User: What surface does this 70-residue minibinder cover on its target, a HEAT repeat domain-containing protein from Enterobacterales?

Target sequence, possibly one domain of the protein: MDDEKLHTYLKAIGMGCFVTYYSKFANSTISRADLIELLHTQEGYTEKSCGSRTSKARAIISAGASEEALRLIIASNRVNDDLRDEARKLLMKIFP

Starting binder: NLEVTEEMVDSPTFRRGMILDAYEEALEDTGSPEEALERVREMREFMEQYPEEAREILREDLENELRDLQ

Advisor: It covers a mostly helical surface rich in lysine and arginine. Binder helix 2 lies against target Ala12 and the stretch from Tyr45 to Arg53. Helix 3 meets target Glu4, Lys11 and Arg78, while helix 4 runs from target Lys5 and Tyr9 toward Ser55 and Arg32. All structures and binding changes here are computed predictions, not experimental observations.

User: Take the best design so far as the baseline each time. What does p.Glu25Gln do in binder helix 2?

Advisor: It is predicted to boost binding and becomes the baseline. Like the glutamate, Gln25 rests on target Ala12, hydrogen-bonds to Ser52 and uses its backbone to bond with Arg53. Removing the charge may suit this spot, but the unchanged contacts do not explain the gain.

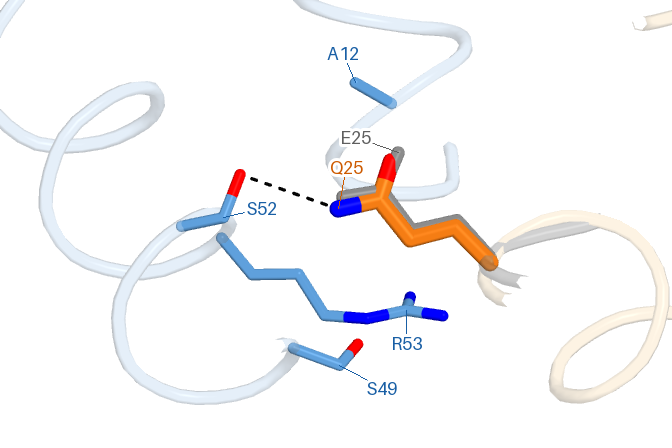
Binder p.Glu25Gln, with the old side chain gray, the new one orange, and target Ala12, Ser49, Ser52 and Arg53 blue. Only one of the repeated predictions is pictured each time, with dashes for its possible hydrogen bonds; only those that persist from model to model count as bonds in the text.

User: What about p.Tyr50Asn in the binder's loop, with p.Glu53His in helix 4?

Advisor: This variant is far less likely to bind, by the model. In the baseline, Tyr50 lies against target Glu4, and Glu53 sits near the similarly charged target Asp2. The variant has no reliable placement, so its contacts cannot explain the loss.

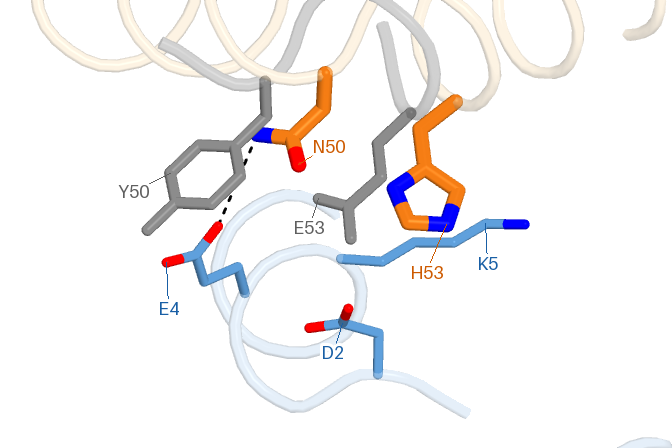
Replacements p.Tyr50Asn and p.Glu53His near target Asp2, Glu4 and Lys5.

User: And p.Gln25His with p.Glu53Leu?

Advisor: The pair is predicted to stabilize the complex, and both carry forward. Binder His25 keeps the backbone bond to target Arg53, gives up Ser52, hydrogen-bonds to Ser49 and the Ala12 backbone, and packs against Ser49 and Arg53. Binder Leu53 touches target Asp2, plausibly relieving repulsion between two acids. Either replacement could supply the gain.

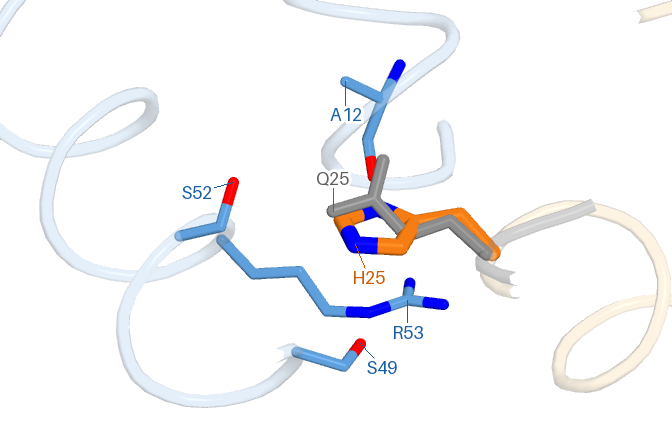
Replacement p.Gln25His among target Ala12, Ser49, Ser52 and Arg53.

User: How does p.Arg39Trp in helix 3 fare?

Advisor: It is predicted to diminish binding sharply. Tryptophan still touches target Lys11 but loses the arginine's hydrogen bond to that backbone. Binder His25 also loses its bond to target Ser49 and its contacts with Arg53, suggesting that the bulky ring disturbs the neighboring helix's fit.

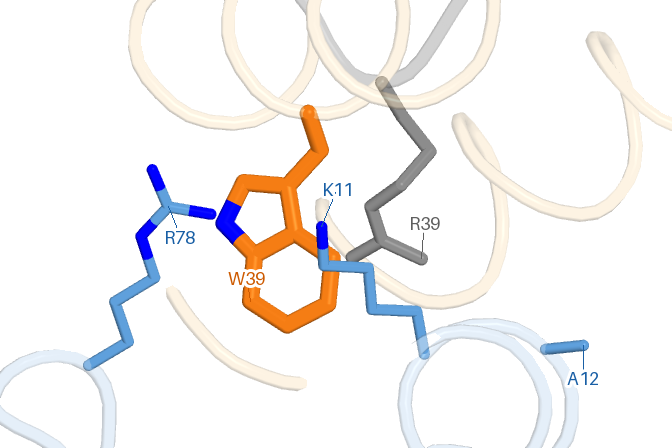
Replacement p.Arg39Trp beside target Lys11, Ala12 and Arg78.

User: What happens with p.Glu28Lys in helix 2 and p.Asp68Glu in helix 4?

Advisor: They are predicted to destabilize the complex severely, leaving its arrangement uncertain. Baseline Glu28 rests on target Tyr45, hydrogen-bonds to Ser49 and the Thr46 backbone, and forms a salt bridge with Arg53. Binder Asp68 pairs with target Arg32. Putting lysine beside an arginine seems the harsher change, though it is not isolated.

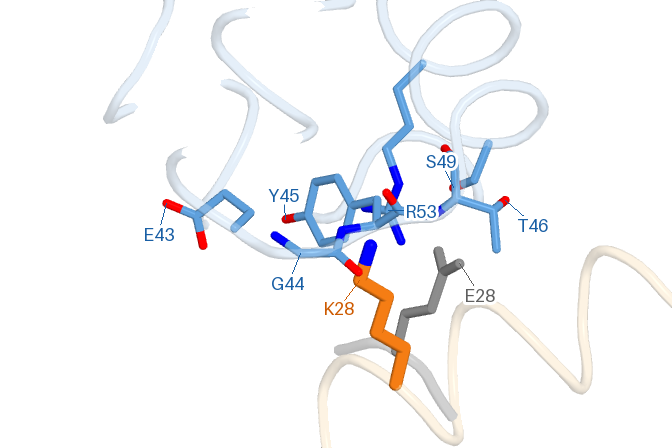
Replacement p.Glu28Lys, overlaid on the earlier pose, near target Tyr45, Thr46, Ser49 and Arg53.

User: What does p.Tyr50His do alone?

Advisor: Predicted binding is essentially unchanged, and the baseline keeps tyrosine. Histidine lies against target Glu4 as tyrosine does, so the smaller ring appears adequate in this setting.

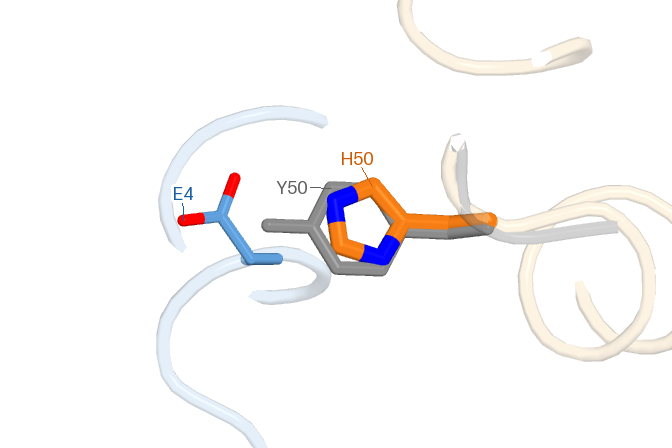
Replacement p.Tyr50His beside target Glu4.

User: How about p.Glu24Lys in helix 2 with p.Asp61Ser in helix 4?

Advisor: By the model, binding becomes much less likely. Baseline Glu24 hydrogen-bonds to target Thr46, and Asp61 forms a salt bridge with target Lys56. The new contacts are uncertain, but removing two acids and adding a lysine probably suits this basic surface poorly.

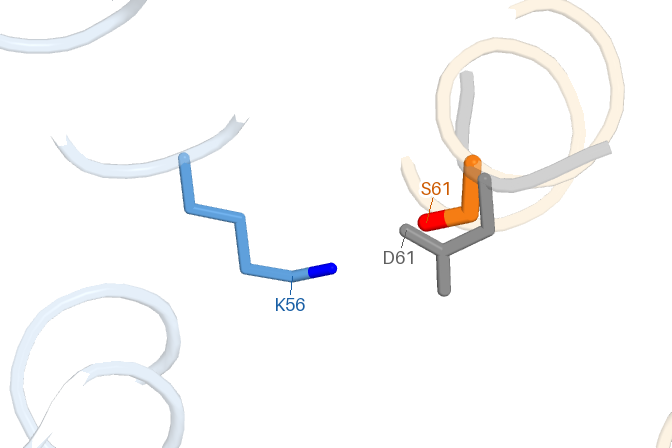
Replacement p.Asp61Ser, overlaid on the earlier pose, near target Lys56.

User: And p.Glu28Tyr with p.Asp68Leu?

Advisor: These are predicted to diminish binding greatly. Binder Tyr28 retains contact with target Tyr45 but none of glutamate's polar bonds, while binder Leu68 touches target Lys48 instead of pairing with Arg32. The bond from binder Glu24 to target Thr46 also disappears. Packing apparently cannot make up for the missing salt bridges and hydrogen bonds.

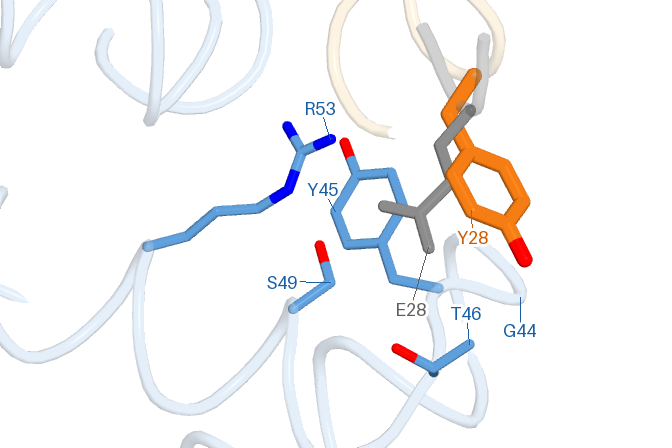
Replacement p.Glu28Tyr among target Tyr45, Thr46, Ser49 and Arg53.

User: What follows from p.Arg39Lys with p.Tyr50Leu?

Advisor: The complex is predicted to be strongly destabilized, with no dependable structure. Lysine keeps the charge near target Lys11 but offers fewer hydrogen-bond donors, and leucine removes the ring beside target Glu4. Either could matter.

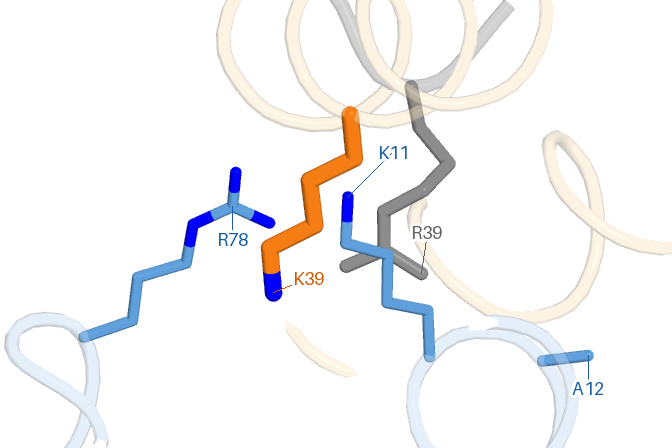
Replacement p.Arg39Lys near target Lys11, Ala12 and Arg78.

User: What about p.Phe46Lys in helix 3 and p.Glu60Asp in helix 4?

Advisor: The model makes this variant far less likely to bind. Baseline Phe46 covers target Glu4 and Thr8, whereas lysine forms a salt bridge with Glu4 but approaches the positive Lys11. Binder Asp60 preserves the bonds to target Lys5 and Tyr9, while binder Arg39 and Ile57 each lose some packing. Poorer packing and repulsion may outweigh the new bridge, though the shorter acid could contribute.

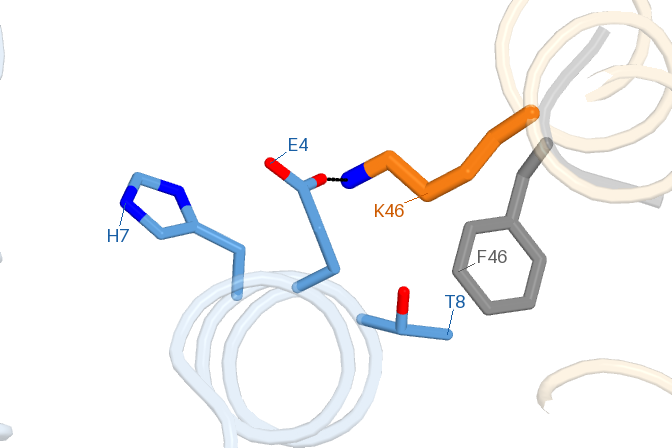
Replacement p.Phe46Lys beside target Glu4, His7 and Thr8.

User: And p.Glu28Arg with p.Phe46Asn?

Advisor: Binding is predicted to diminish steeply, and the binder cannot be placed reliably. The variant puts a positive residue where an acid pairs with target Arg53 and removes the ring over target Glu4 and Thr8. Both are plausible costs.

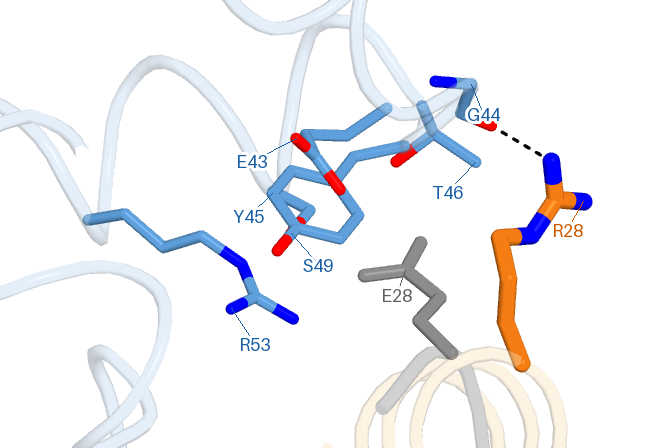
Replacement p.Glu28Arg near target Tyr45, Thr46, Ser49 and Arg53.

User: How do p.Arg39Met and p.Glu60Tyr fare together?

Advisor: This variant is more likely to bind, by the model, and becomes the baseline. Binder Met39 gives up the bond to the target Lys11 backbone but lies against both Lys11 and Arg78. A flexible, uncharged chain may fit between these basic residues better than a positive chain or bulky tryptophan.

Binder Tyr60 trades its bonds to target Lys5 and Tyr9 for packing against Tyr9 and Ser55, plus a hydrogen bond to the Ser55 backbone. Binder Ile57 loses touch with target Lys5. The credit belongs to the two replacements jointly.

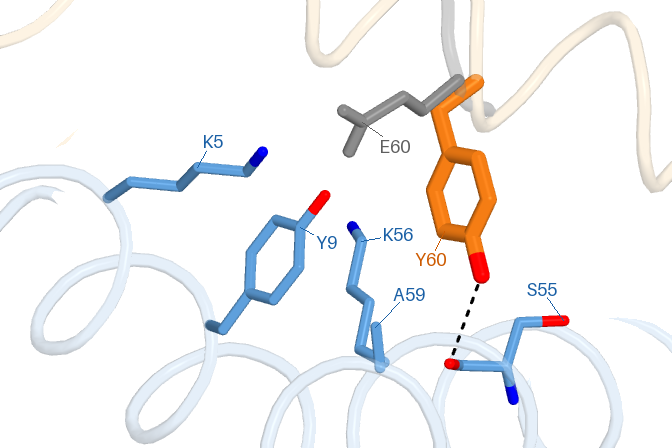
Replacement p.Glu60Tyr among target Lys5, Tyr9, Ser55, Lys56 and Ala59.

User: What do p.Asn64Arg and p.Asp68Ser do in helix 4?

Advisor: They are predicted to destabilize the complex greatly. Baseline Asn64 hydrogen-bonds to target Ser55, and Asp68 pairs with target Arg32. No trustworthy structure emerges, but adding a positive charge while removing that arginine's partner could create repulsion.

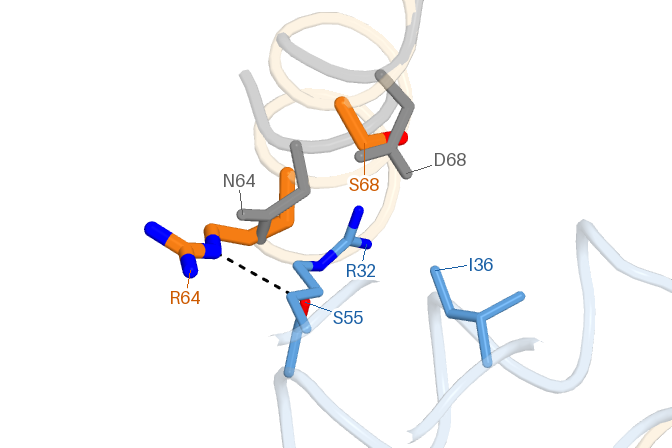
Replacements p.Asn64Arg and p.Asp68Ser near target Arg32, Ile36 and Ser55.

User: And p.Tyr50Asn with p.Asn64Glu?

Advisor: Binding is much less likely, according to the model. Binder Asn50 has no lasting target contact, while Glu64 exchanges the hydrogen bond to target Ser55 for packing and a salt bridge with target Arg32. The binder shifts, bringing its His25 against target Ile13 and Gly14 and breaking helix 2's bonds to target Lys48, Thr46 and Ser49. The new contacts apparently fail to compensate.

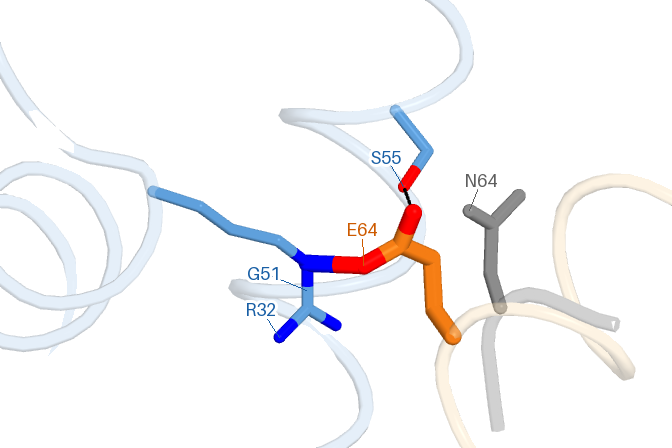
Replacement p.Asn64Glu beside target Arg32, Gly51 and Ser55.

User: What about p.Tyr50His with p.Tyr60Glu?

Advisor: The pair is predicted to diminish binding sharply. Restoring binder Glu60 removes the ring against target Tyr9 and Ser55, while histidine alters the ring beside target Glu4. The resulting placement is too uncertain to show which matters.

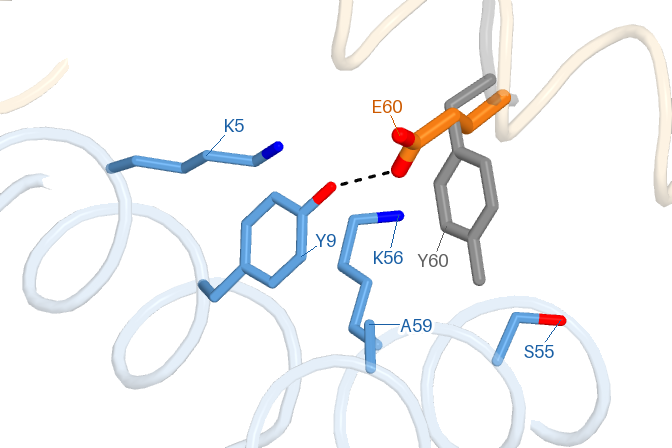
Replacement p.Tyr60Glu near target Lys5, Tyr9, Ser55, Lys56 and Ala59.

User: How does p.Tyr50Gln fare with p.Glu56Val in helix 4?

Advisor: A large destabilization is predicted. Binder Gln50 touches target Lys5 instead of Glu4, and binder Val56 loses the salt bridge to Lys5, only grazing target Ala63. The binder moves, gaining contacts with target Lys48 and Ser52. However, its Glu42 loses target Arg78, its Phe46 leaves Glu4, and its Tyr60 loses the Ser55 hydrogen bond. The original pair may help hold the binder in register.

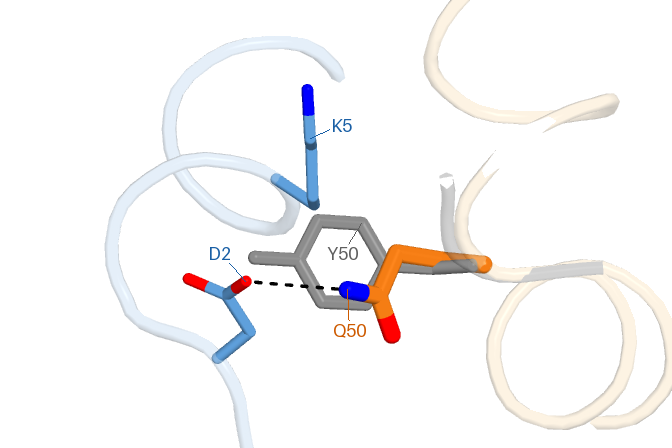
Replacement p.Tyr50Gln near target Asp2 and Lys5, with the old binder overlaid on the new pose.

User: And p.Glu28Gln with p.Leu53Glu?

Advisor: By the model, this variant is far less likely to bind, and its contacts are unresolved. Glutamine keeps roughly the shape of binder Glu28 but cannot form its salt bridge with target Arg53. Binder Leu53, which now rests on target Glu4 and Lys5, becomes an acid again near target acids. Either charge change could be responsible.

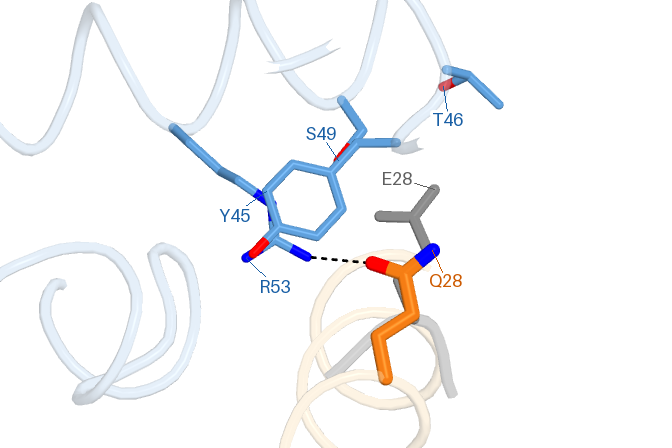
Replacement p.Glu28Gln among target Tyr45, Thr46, Ser49 and Arg53.

User: What does p.Tyr50His alone do on the present baseline?

Advisor: Here it is predicted to diminish binding greatly, although it is neutral before Met39 and Tyr60 enter the binder. Tyr50 touches target Glu4 in both baselines, and this variant has no reliable structure, so contacts do not explain the difference. Tolerance evidently depends on the rest of the binder, and the loss from p.Tyr50His with p.Tyr60Glu cannot be pinned on position 60.

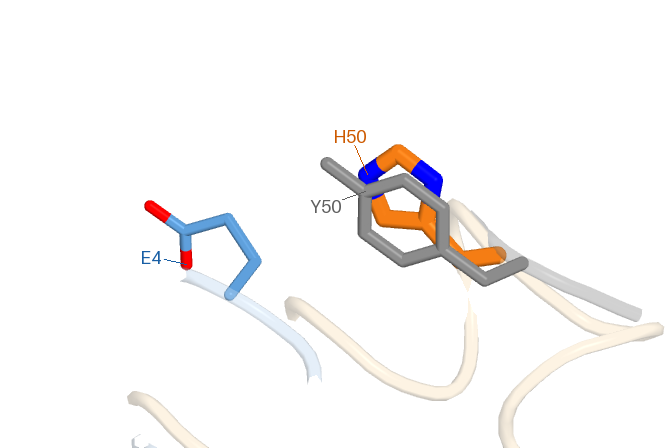
Replacement p.Tyr50His next to target Glu4.

User: What about p.Asp29Thr in helix 2 with p.Glu42Arg in helix 3?

Advisor: They are predicted to destabilize the complex severely. Baseline Asp29 pairs with target Arg53, and binder Glu42 bridges target Lys11 and Arg78. The new arrangement is uncertain, but removing both acids and placing arginine between positive residues probably replaces attraction with repulsion.

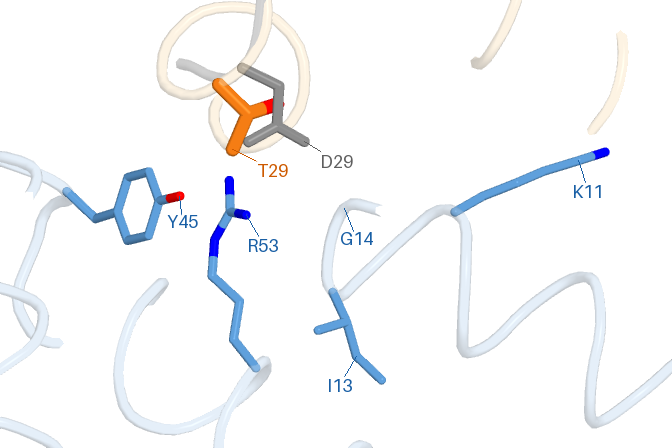
Replacement p.Asp29Thr, overlaid on the earlier pose, near target Lys11, Ile13, Gly14, Tyr45 and Arg53.

User: Which design ranks best overall, and what does this target want from a binder?

Advisor: The best carries p.Glu25His, p.Arg39Met, p.Glu53Leu and p.Glu60Tyr. By the model, it is far more likely to bind than the start, and its interface is confidently predicted.

Its sequence is: NLEVTEEMVDSPTFRRGMILDAYEHALEDTGSPEEALEMVREMREFMEQYPELAREILRYDLENELRDLQ

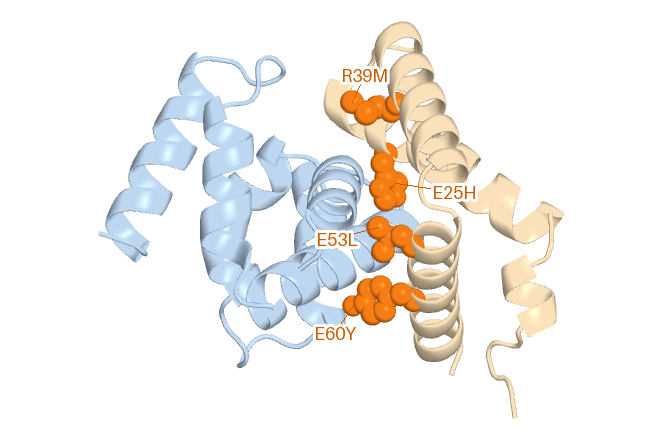
The whole final complex, with the target pale blue, the binder pale orange and side chains differing from the start as orange spheres.

The predictions favor binder acids facing the target's basic residues: Glu28 and Asp29 at Arg53, Glu42 at Lys11 and Arg78, Glu56 at Lys5, Asp61 at Lys56, and Asp68 at Arg32. Every variant replacing Glu28 fares much worse, although the evidence for all these acids comes from paired replacements. Binder Asp21 and Glu65 also pair with target Lys48 but are untested.

Among those charges, the favored binder places hydrogen-bonding side chains, with Glu24 at target Thr46, His25 at Ala12 and Ser49, and Asn64 at Ser55. Uncharged side chains supply packing, with Met39 against target Lys11 and Arg78, Phe46, Tyr50 and Leu53 around target Glu4, and Ile57 and Tyr60 over target Tyr9.

The predictions argue against adding positive charge opposite this surface, trading away the acids at binder positions 28 and 68, or putting tryptophan at 39. They also favor keeping binder Tyr50, where a replacement tolerated in one design is costly in a close relative.